Nanobody mutants against a Uma2 family endonuclease

The target is a Uma2 family endonuclease from an unclassified Moorena, possibly one domain of it: MPRLPIYSRLGVPEIWCYDSGKLTIYLLQEGEYVEQAKSRVFPELPIQELPSLIERHRADGRRAIRRTVRDWARNYF

The starting nanobody, numbered sequentially rather than by an antibody scheme, is: QVQLVESGGGLVQPGGSLRLSCAASGFPISSYIMSWVRQAPGEGFEWVSSISDDGSTYDGDSAKGRFTTSRDDAKNTLYLQMSNLQPEDTGVYYCATLWVDPDFLILISWGQGTQVTVSS

Structure prediction before any mutation:
């Protein structure tokens, strides 16, 4: 369900997309998103922790997921 | 719409100081985690520091004790005050934000960067 063409027009350089249990990283290259193995900006973040974190909070709603991902990120910044 | 513009870089001698600015538009920086990251020539990115939405700051090892991150919510601008600069601090400095889209997308935005060169 990614809206990649919209983000490409906005110039968003990196997107982490979570869909159906899979986390995919996209880097904007020459107007198109290309899948990458690691974040270019935060290559040492343990992004593979995110799927289980998101699923644990799925029933709590989008605001709870957003807060939880933010708090997770704080542990590594 | 969403833009981050870094400025304030330059050439300094070891021991010198610089203040970097990151002017944000299209979103209020007070509502997001904002970060400074840097990239030395031929290297990957290194996290420098962050400021959270509640104003708390977090420093990476390279910044601890020398760099101070702050923001001006009225100007929607993030700052990095750097002191006691050394040649190892040379690189392109970027401000970055991470936010969560309702469709479980995490968006990372950054600007074009500002060059800091510390010549020995």
């Amino acid at each position: 369900m990614p809206r990649l063409p919209i983000y490409s027009r906005l110039g968003v350089p990196e997107i982490w997309c979570y869909d159906s249990g899979k986390l995919t990283i996209y880097l904007l290259q020459e107007g198109e998103y290309v899948e990458q193995a690691k974040s270019r900006v935060f290559p040492e973040l343990p992004i593979q922790e995110l799927p289980s974190l998101i699923e644990r909070h799925r029933a709590d709603g989008r605001r709870a997921i957003r807060r939880t991902v933010r708090d997770w990120a704080r542990n590594y910044f | 719409q969403v833009q981050l513009v870094e400025s304030g870089g330059g050439l300094v001698q070891p021991g010198g100081s610089l203040r970097l600015s990151c002017a944000a538009s299209g979103f209020p920086i007070s509502s997001y985690i904002m970060s400074w990251v840097r990239q030395a020539p031929g290297e990957g990115f290194e996290w420098v520091s962050s400021i959270s939405d509640d104003g708390s700051t977090y420093d990476g090892d390279s910044a601890k004790g020398r760099f101070t991150t702050s923001r001006d919510d009225a100007k929607n601008t993030l700052y990095l005050q750097m002191s006691n600069l050394q040649p190892e601090d040379t690189g392109v400095y970027y401000c970055a934000t991470l936010w969560v889209d309702p469709d479980f997308l995490i968006l990372i935005s950054w600007g074009q960067g500002t060059q800091v060169t510390v010549s020995s």

All structures and binding outcomes here are computational predictions, and none has been measured.

The first mutant, L98G+I108L, is predicted to destabilize the complex. In the starting design, CDR3 residues Leu98 and Ile108 both touch target Trp16, and Ile108 forms a backbone hydrogen bond with target Glu14. Glycine removes a hydrophobic side chain, a plausible cost, but the mutant's placement is too uncertain to read its contacts.

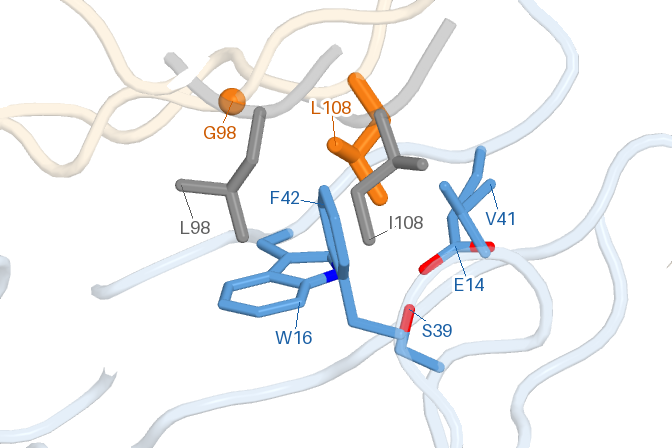
I108L and L98G near target Glu14, Trp16, Val41 and Phe42, with old side chains gray, new ones orange and target residues blue. Here and below, any dashes link polar atoms that lie close in one sampled model; the text goes by what most predictions agree on, which may be fewer bonds.

Y58F+A96G+F104I leaves predicted stability about the same. Binder position 58 keeps touching target Phe77 without its hydroxyl, and Ala96 had little contact to lose. Ile104 gives up the contacts Phe104 made with target Tyr18 and Ile65, though new ones elsewhere may compensate as the nanobody moves. The starting design remains the parent sequence.

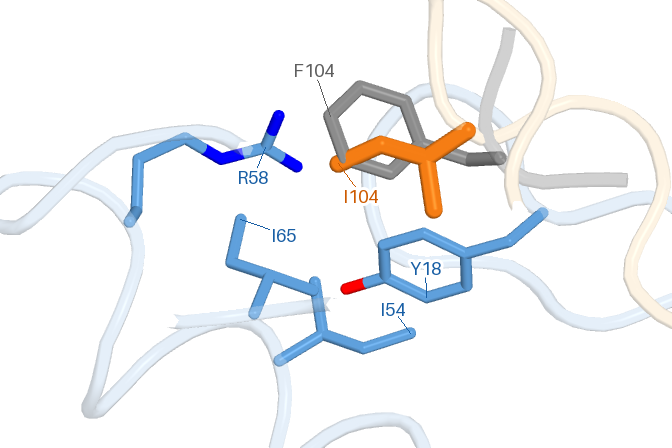
F104I with target Tyr18, Ile54, Arg58 and Ile65.

Y58F+L105N+I106T is predicted to stabilize the complex and becomes the parent sequence. The nanobody repositions, and its Asn105 makes a backbone hydrogen bond with target Tyr18, where Leu105 lay against Tyr7, Ile15 and Cys17. Binder Thr106 only grazes target Trp16, while Phe58 still meets target Phe77. Since hydrophobic contact is lost, the gain may come from the new arrangement as a whole.

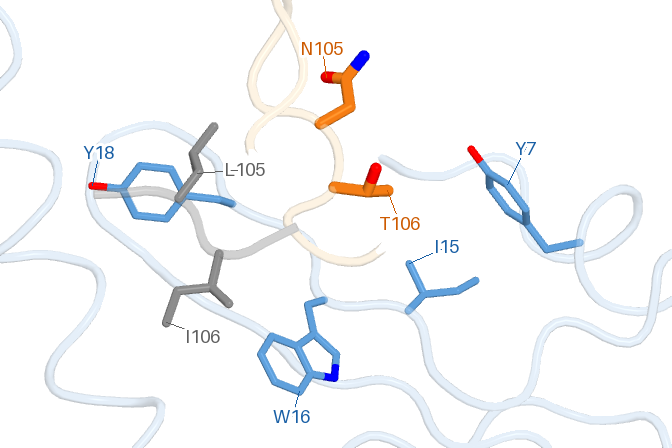
L105N and I106T with target Tyr7, Ile15, Trp16 and Tyr18, the old binder overlaid on the new pose.

With M34L+T106I, the prediction is a less stable complex. Neither side chain at binder position 34 holds a target contact, and the restored Ile106 reaches target Tyr7. The nanobody loses contacts with target Arg66 and Phe42 but gains others, so the cause is unclear.

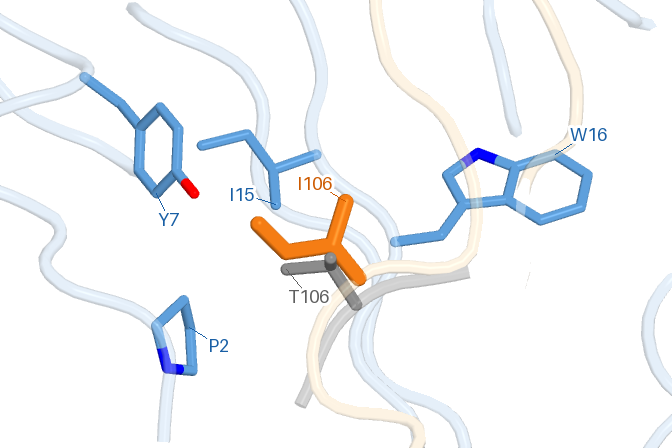
T106I with target Pro2, Tyr7, Ile15 and Trp16.

F58V+L98F is predicted to stabilize the complex greatly, and both replacements are carried forward. Binder Leu98 touched target Trp16 and Val69, whereas Phe98 reaches Trp16, Phe42, Leu45, Ala73 and Phe77. The larger ring probably fills this hydrophobic hollow better. Binder Val58 loosens its contact with target Phe77, making Phe98 the likelier contributor, though neither is tested alone.

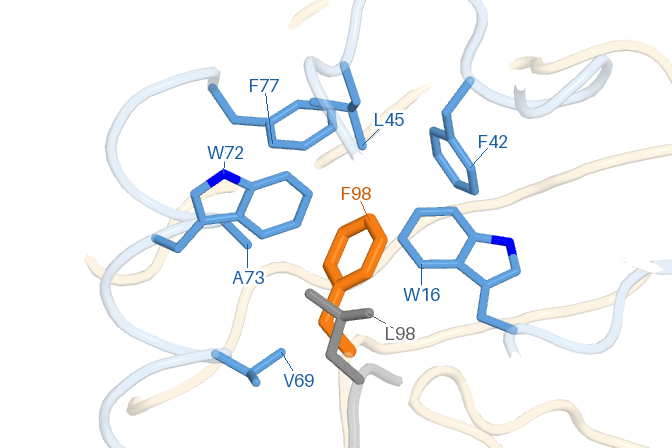
L98F among target Trp16, Phe42, Leu45, Val69, Trp72, Ala73 and Phe77.

Y32D+P102D lowers the predicted stability of the complex. The new aspartates form salt bridges, binder Asp32 with target Arg66 and binder Asp102 with target Arg62. However, the contact of binder Tyr32 with target Arg70 goes, as do those of binder Val100 with Arg66. Exposed charge pairs often barely repay the cost of shedding water, and losing proline may loosen the loop.

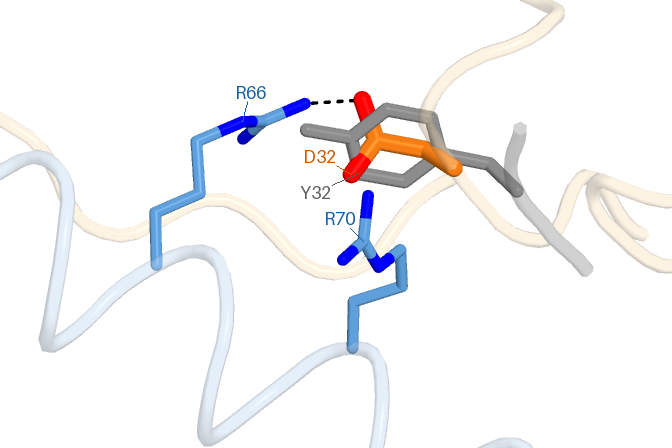
Y32D beside target Arg66 and Arg70.

The mutant S31N+Y32H+T106I is predicted to stabilize the complex and takes over as the parent sequence. In CDR1, Asn31 lies against target Arg66 and Arg70, replacing a hydrogen bond to Arg74, while His32 has little contact. The nanobody settles differently, and its Ser35 hydrogen-bonds to the backbone of target Val41. Binder Ile106 trades threonine's hydrogen bond for contact with target Trp16, Tyr18, Leu50 and Ile54. The same replacement faced Tyr7 in an earlier, less favorable mutant, so its value probably depends on where the loop sits.

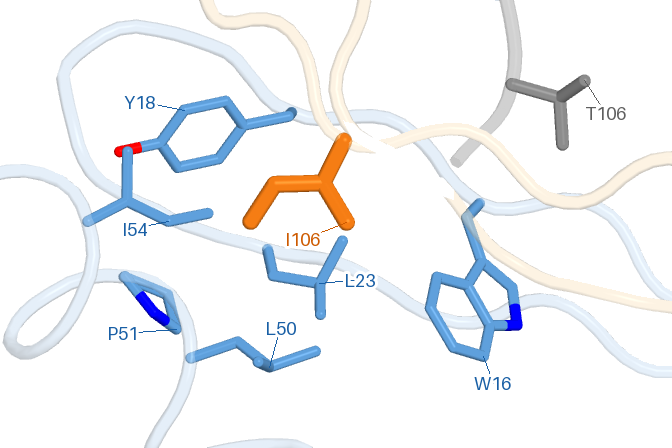
T106I with target Trp16, Tyr18, Leu23, Leu50, Pro51 and Ile54, the old binder overlaid on the new pose.

I51L+D101Y is predicted to destabilize the complex. Binder position 51 only brushes target Phe77 with either side chain, and Tyr101 loses the faint contact Asp101 had with target Arg62. These small changes do not explain the result.

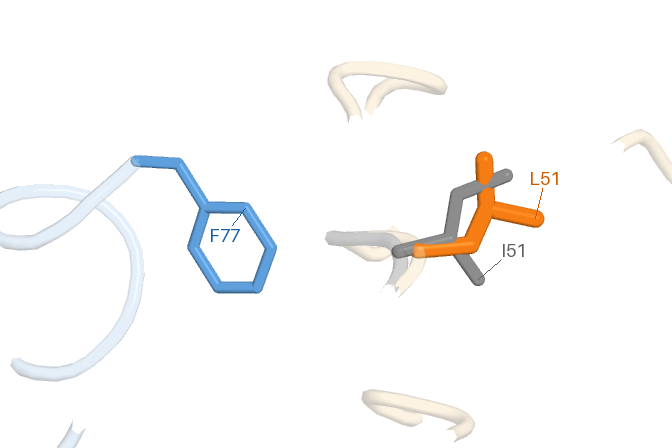
I51L beside target Phe77.

A large predicted destabilization follows from D53E+T97V. In CDR2, Asp53 touched target Arg70 and formed a salt bridge with Arg74, but the longer Glu53 pairs with Arg66 and Arg67. Binder Val97 loses a marginal contact with target Phe42. The nanobody is displaced and its Ile33 leaves target Phe42, Ala73 and Phe77, suggesting that preserving charge is not enough.

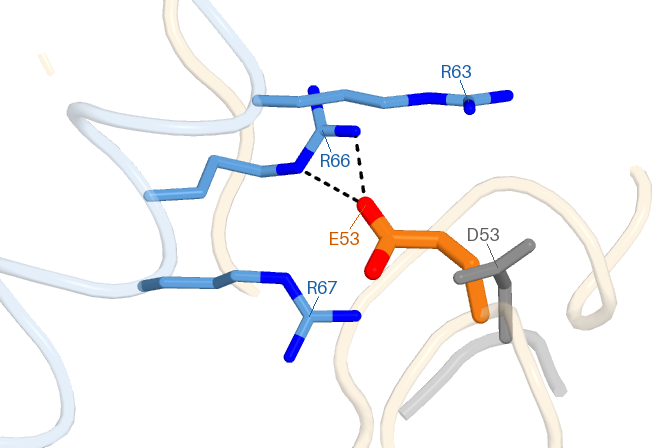
D53E with target Arg63, Arg66 and Arg67, the old binder overlaid on the new pose.

I33M+S52F is also predicted to destabilize the complex greatly. Of Ile33's three target partners, Met33 keeps only Phe77. Binder Ser52 sat against that same ring, while Phe52 lies along target Arg70 and Arg74. The added bulk may push the nanobody aside, and its Ser35 loses the hydrogen bond to target Val41.

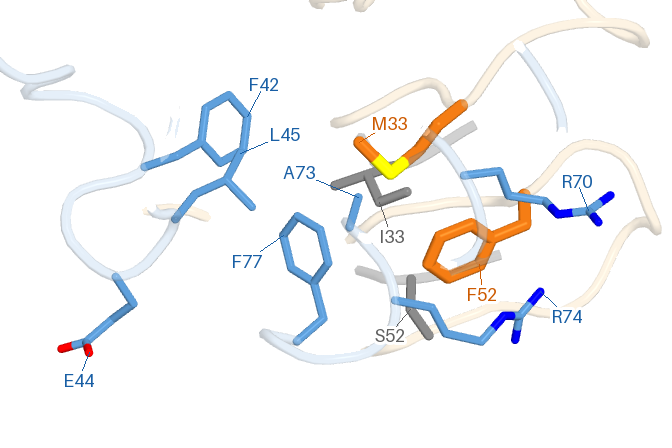
I33M and S52F with target Phe42, Glu44, Leu45, Arg70, Ala73, Arg74 and Phe77.

For A96G+N105D, the predicted complex is much less stable. Binder Asp105 leaves the edge of target Tyr18 for a salt bridge with Arg3, and the repositioned nanobody loses the contacts of Ile33 with target Phe42 and Ser35 with target Val41. A96G appeared earlier in a neutral mutant, which casts some suspicion on the new charge, although the parent sequence has since changed.

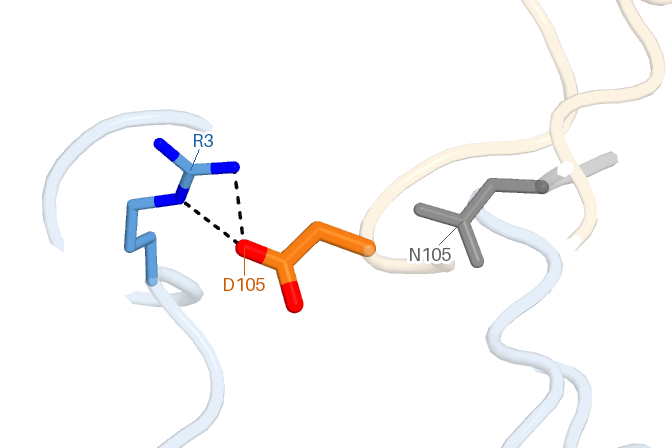
N105D with target Arg3, the old binder overlaid on the new pose.

I33V+D101L is predicted to destabilize the complex. The shorter Val33 retains target Phe77 but not Phe42 or Ala73, and binder Leu101 moves from near target Arg62 to Tyr7. In the altered orientation, binder Phe98 loses target Trp16 and Leu45. With both valine and methionine making fewer contacts, isoleucine seems the closest fit at 33.

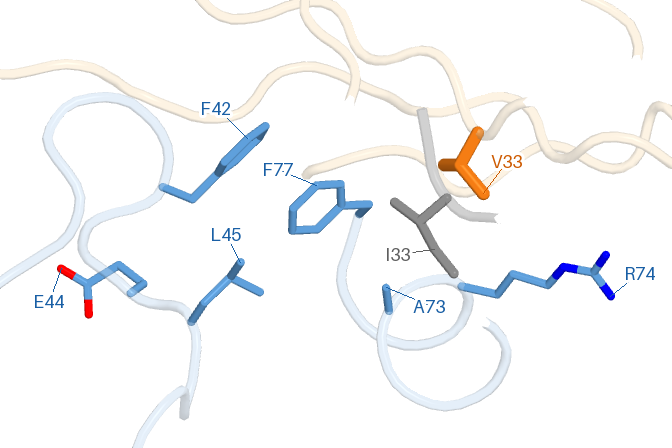
I33V with target Phe42, Glu44, Leu45, Ala73, Arg74 and Phe77.

D53E+F98L brings a steep fall in predicted stability. Binder Glu53 has no lasting partner this time. In the parent sequence, Phe98 touches target Trp16, Phe42, Leu45, Leu50 and Val69, and Leu98 keeps only Val69. Both losses probably matter.

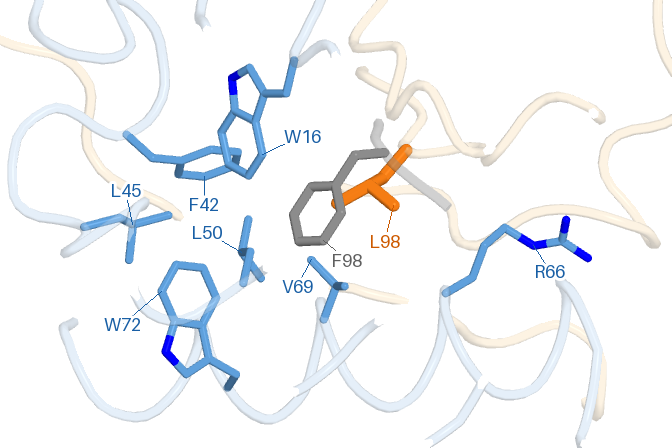
F98L with target Trp16, Phe42, Leu45, Leu50, Arg66, Val69 and Trp72.

The mutant S52R+F98T+I108V is predicted to destabilize the complex. Binder Thr98 all but abandons the hydrophobic hollow. Binder Arg52 hydrogen-bonds to the backbone of target Arg74 and Phe77, but brings its positive charge close to Arg74. As the nanobody moves, its Val108 gains a backbone hydrogen bond with target Glu14. The new bonds may partly offset the missing ring.

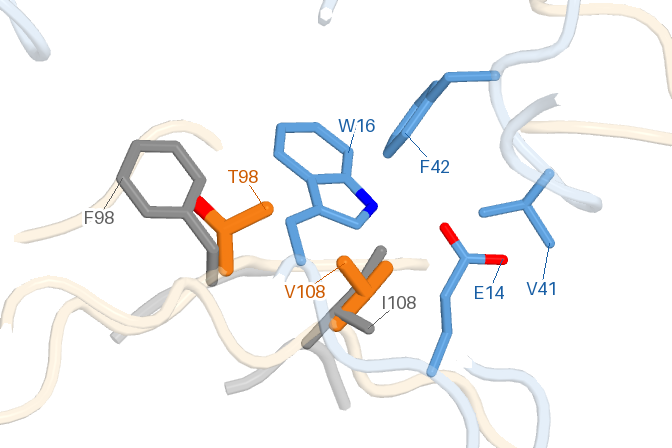
I108V and F98T with target Glu14, Trp16, Val41 and Phe42, the old binder overlaid on the new pose.

N31S+I51L is predicted to destabilize the complex severely. Binder Ser31 lacks Asn31's contacts with target Arg66 and Arg70, and Leu51 drifts from target Phe77. Binder Ser35 again loses target Val41. Asn31 may help hold the nanobody's orientation, but I51L has now appeared in two unfavorable mutants and could share the blame.

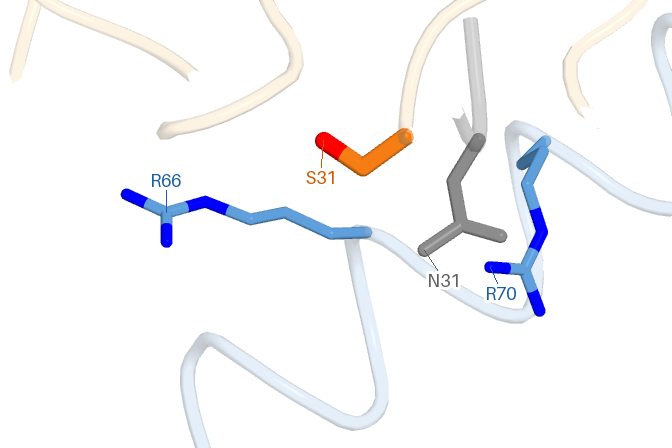
N31S beside target Arg66 and Arg70.

L107H+I108L is predicted to stabilize the complex, and both replacements are kept. Binder position 107 only skims target Trp16 before and after. Binder Leu108 keeps target Trp16 and Val41 while exchanging Ile15 for Glu14, and binder Asn105 closes on target Tyr18. These modest changes leave the source of the gain uncertain, but I108L is evidently tolerated here, hinting that glycine was the first mutant's problem.

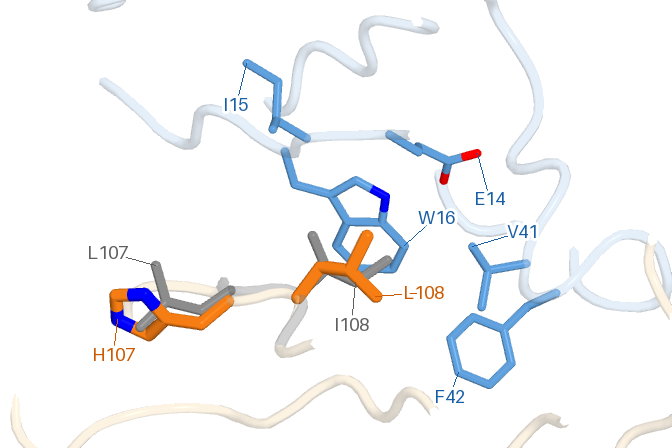
I108L and L107H with target Glu14, Ile15, Trp16, Val41 and Phe42.

This mutant is the best overall, predicted to form a far more stable complex than the starting design, with a confidently modelled interface: QVQLVESGGGLVQPGGSLRLSCAASGFPISNHIMSWVRQAPGEGFEWVSSISDDGSTVDGDSAKGRFTTSRDDAKNTLYLQMSNLQPEDTGVYYCATFWVDPDFNIHLSWGQGTQVTVSS

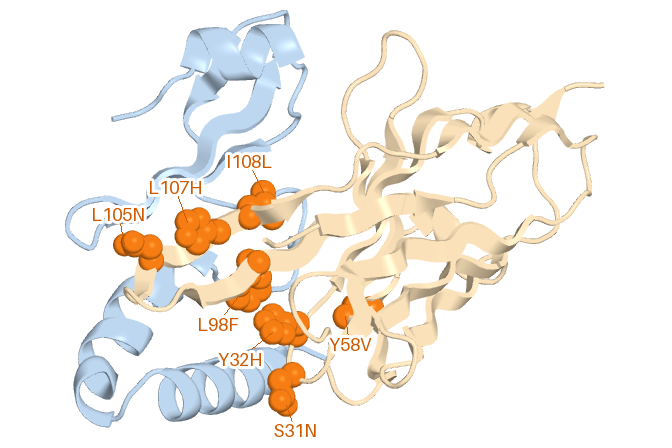
The final complex, with the target pale blue, the binder pale orange and side chains that differ from the start as orange spheres.

The predictions favor a binder that covers this target's hydrophobic surface closely. They point to an aromatic Phe98 among target Trp16, Phe42, Leu45, Leu50 and Val69, flanked by aliphatic side chains: Ile106 toward target Tyr18, Leu50 and Ile54, and Leu108 toward target Trp16 and Val41. Binder Ile33 fits against target Phe42, Ala73 and Phe77, with a small Ser52 nearby and Ser35 hydrogen-bonded to the backbone of target Val41. Along the target's arginine-rich helix, they favor short polar side chains, with Asn31 at Arg66 and Arg70 and Asp53 at Arg74.

The predictions disfavor shrinking binder position 98, resizing 33, enlarging 52, lengthening 53, putting leucine at 51, or adding aspartates simply to pair with exposed arginines. Because every mutant combines replacements, these preferences are inferences, and they may hold only in this binding orientation.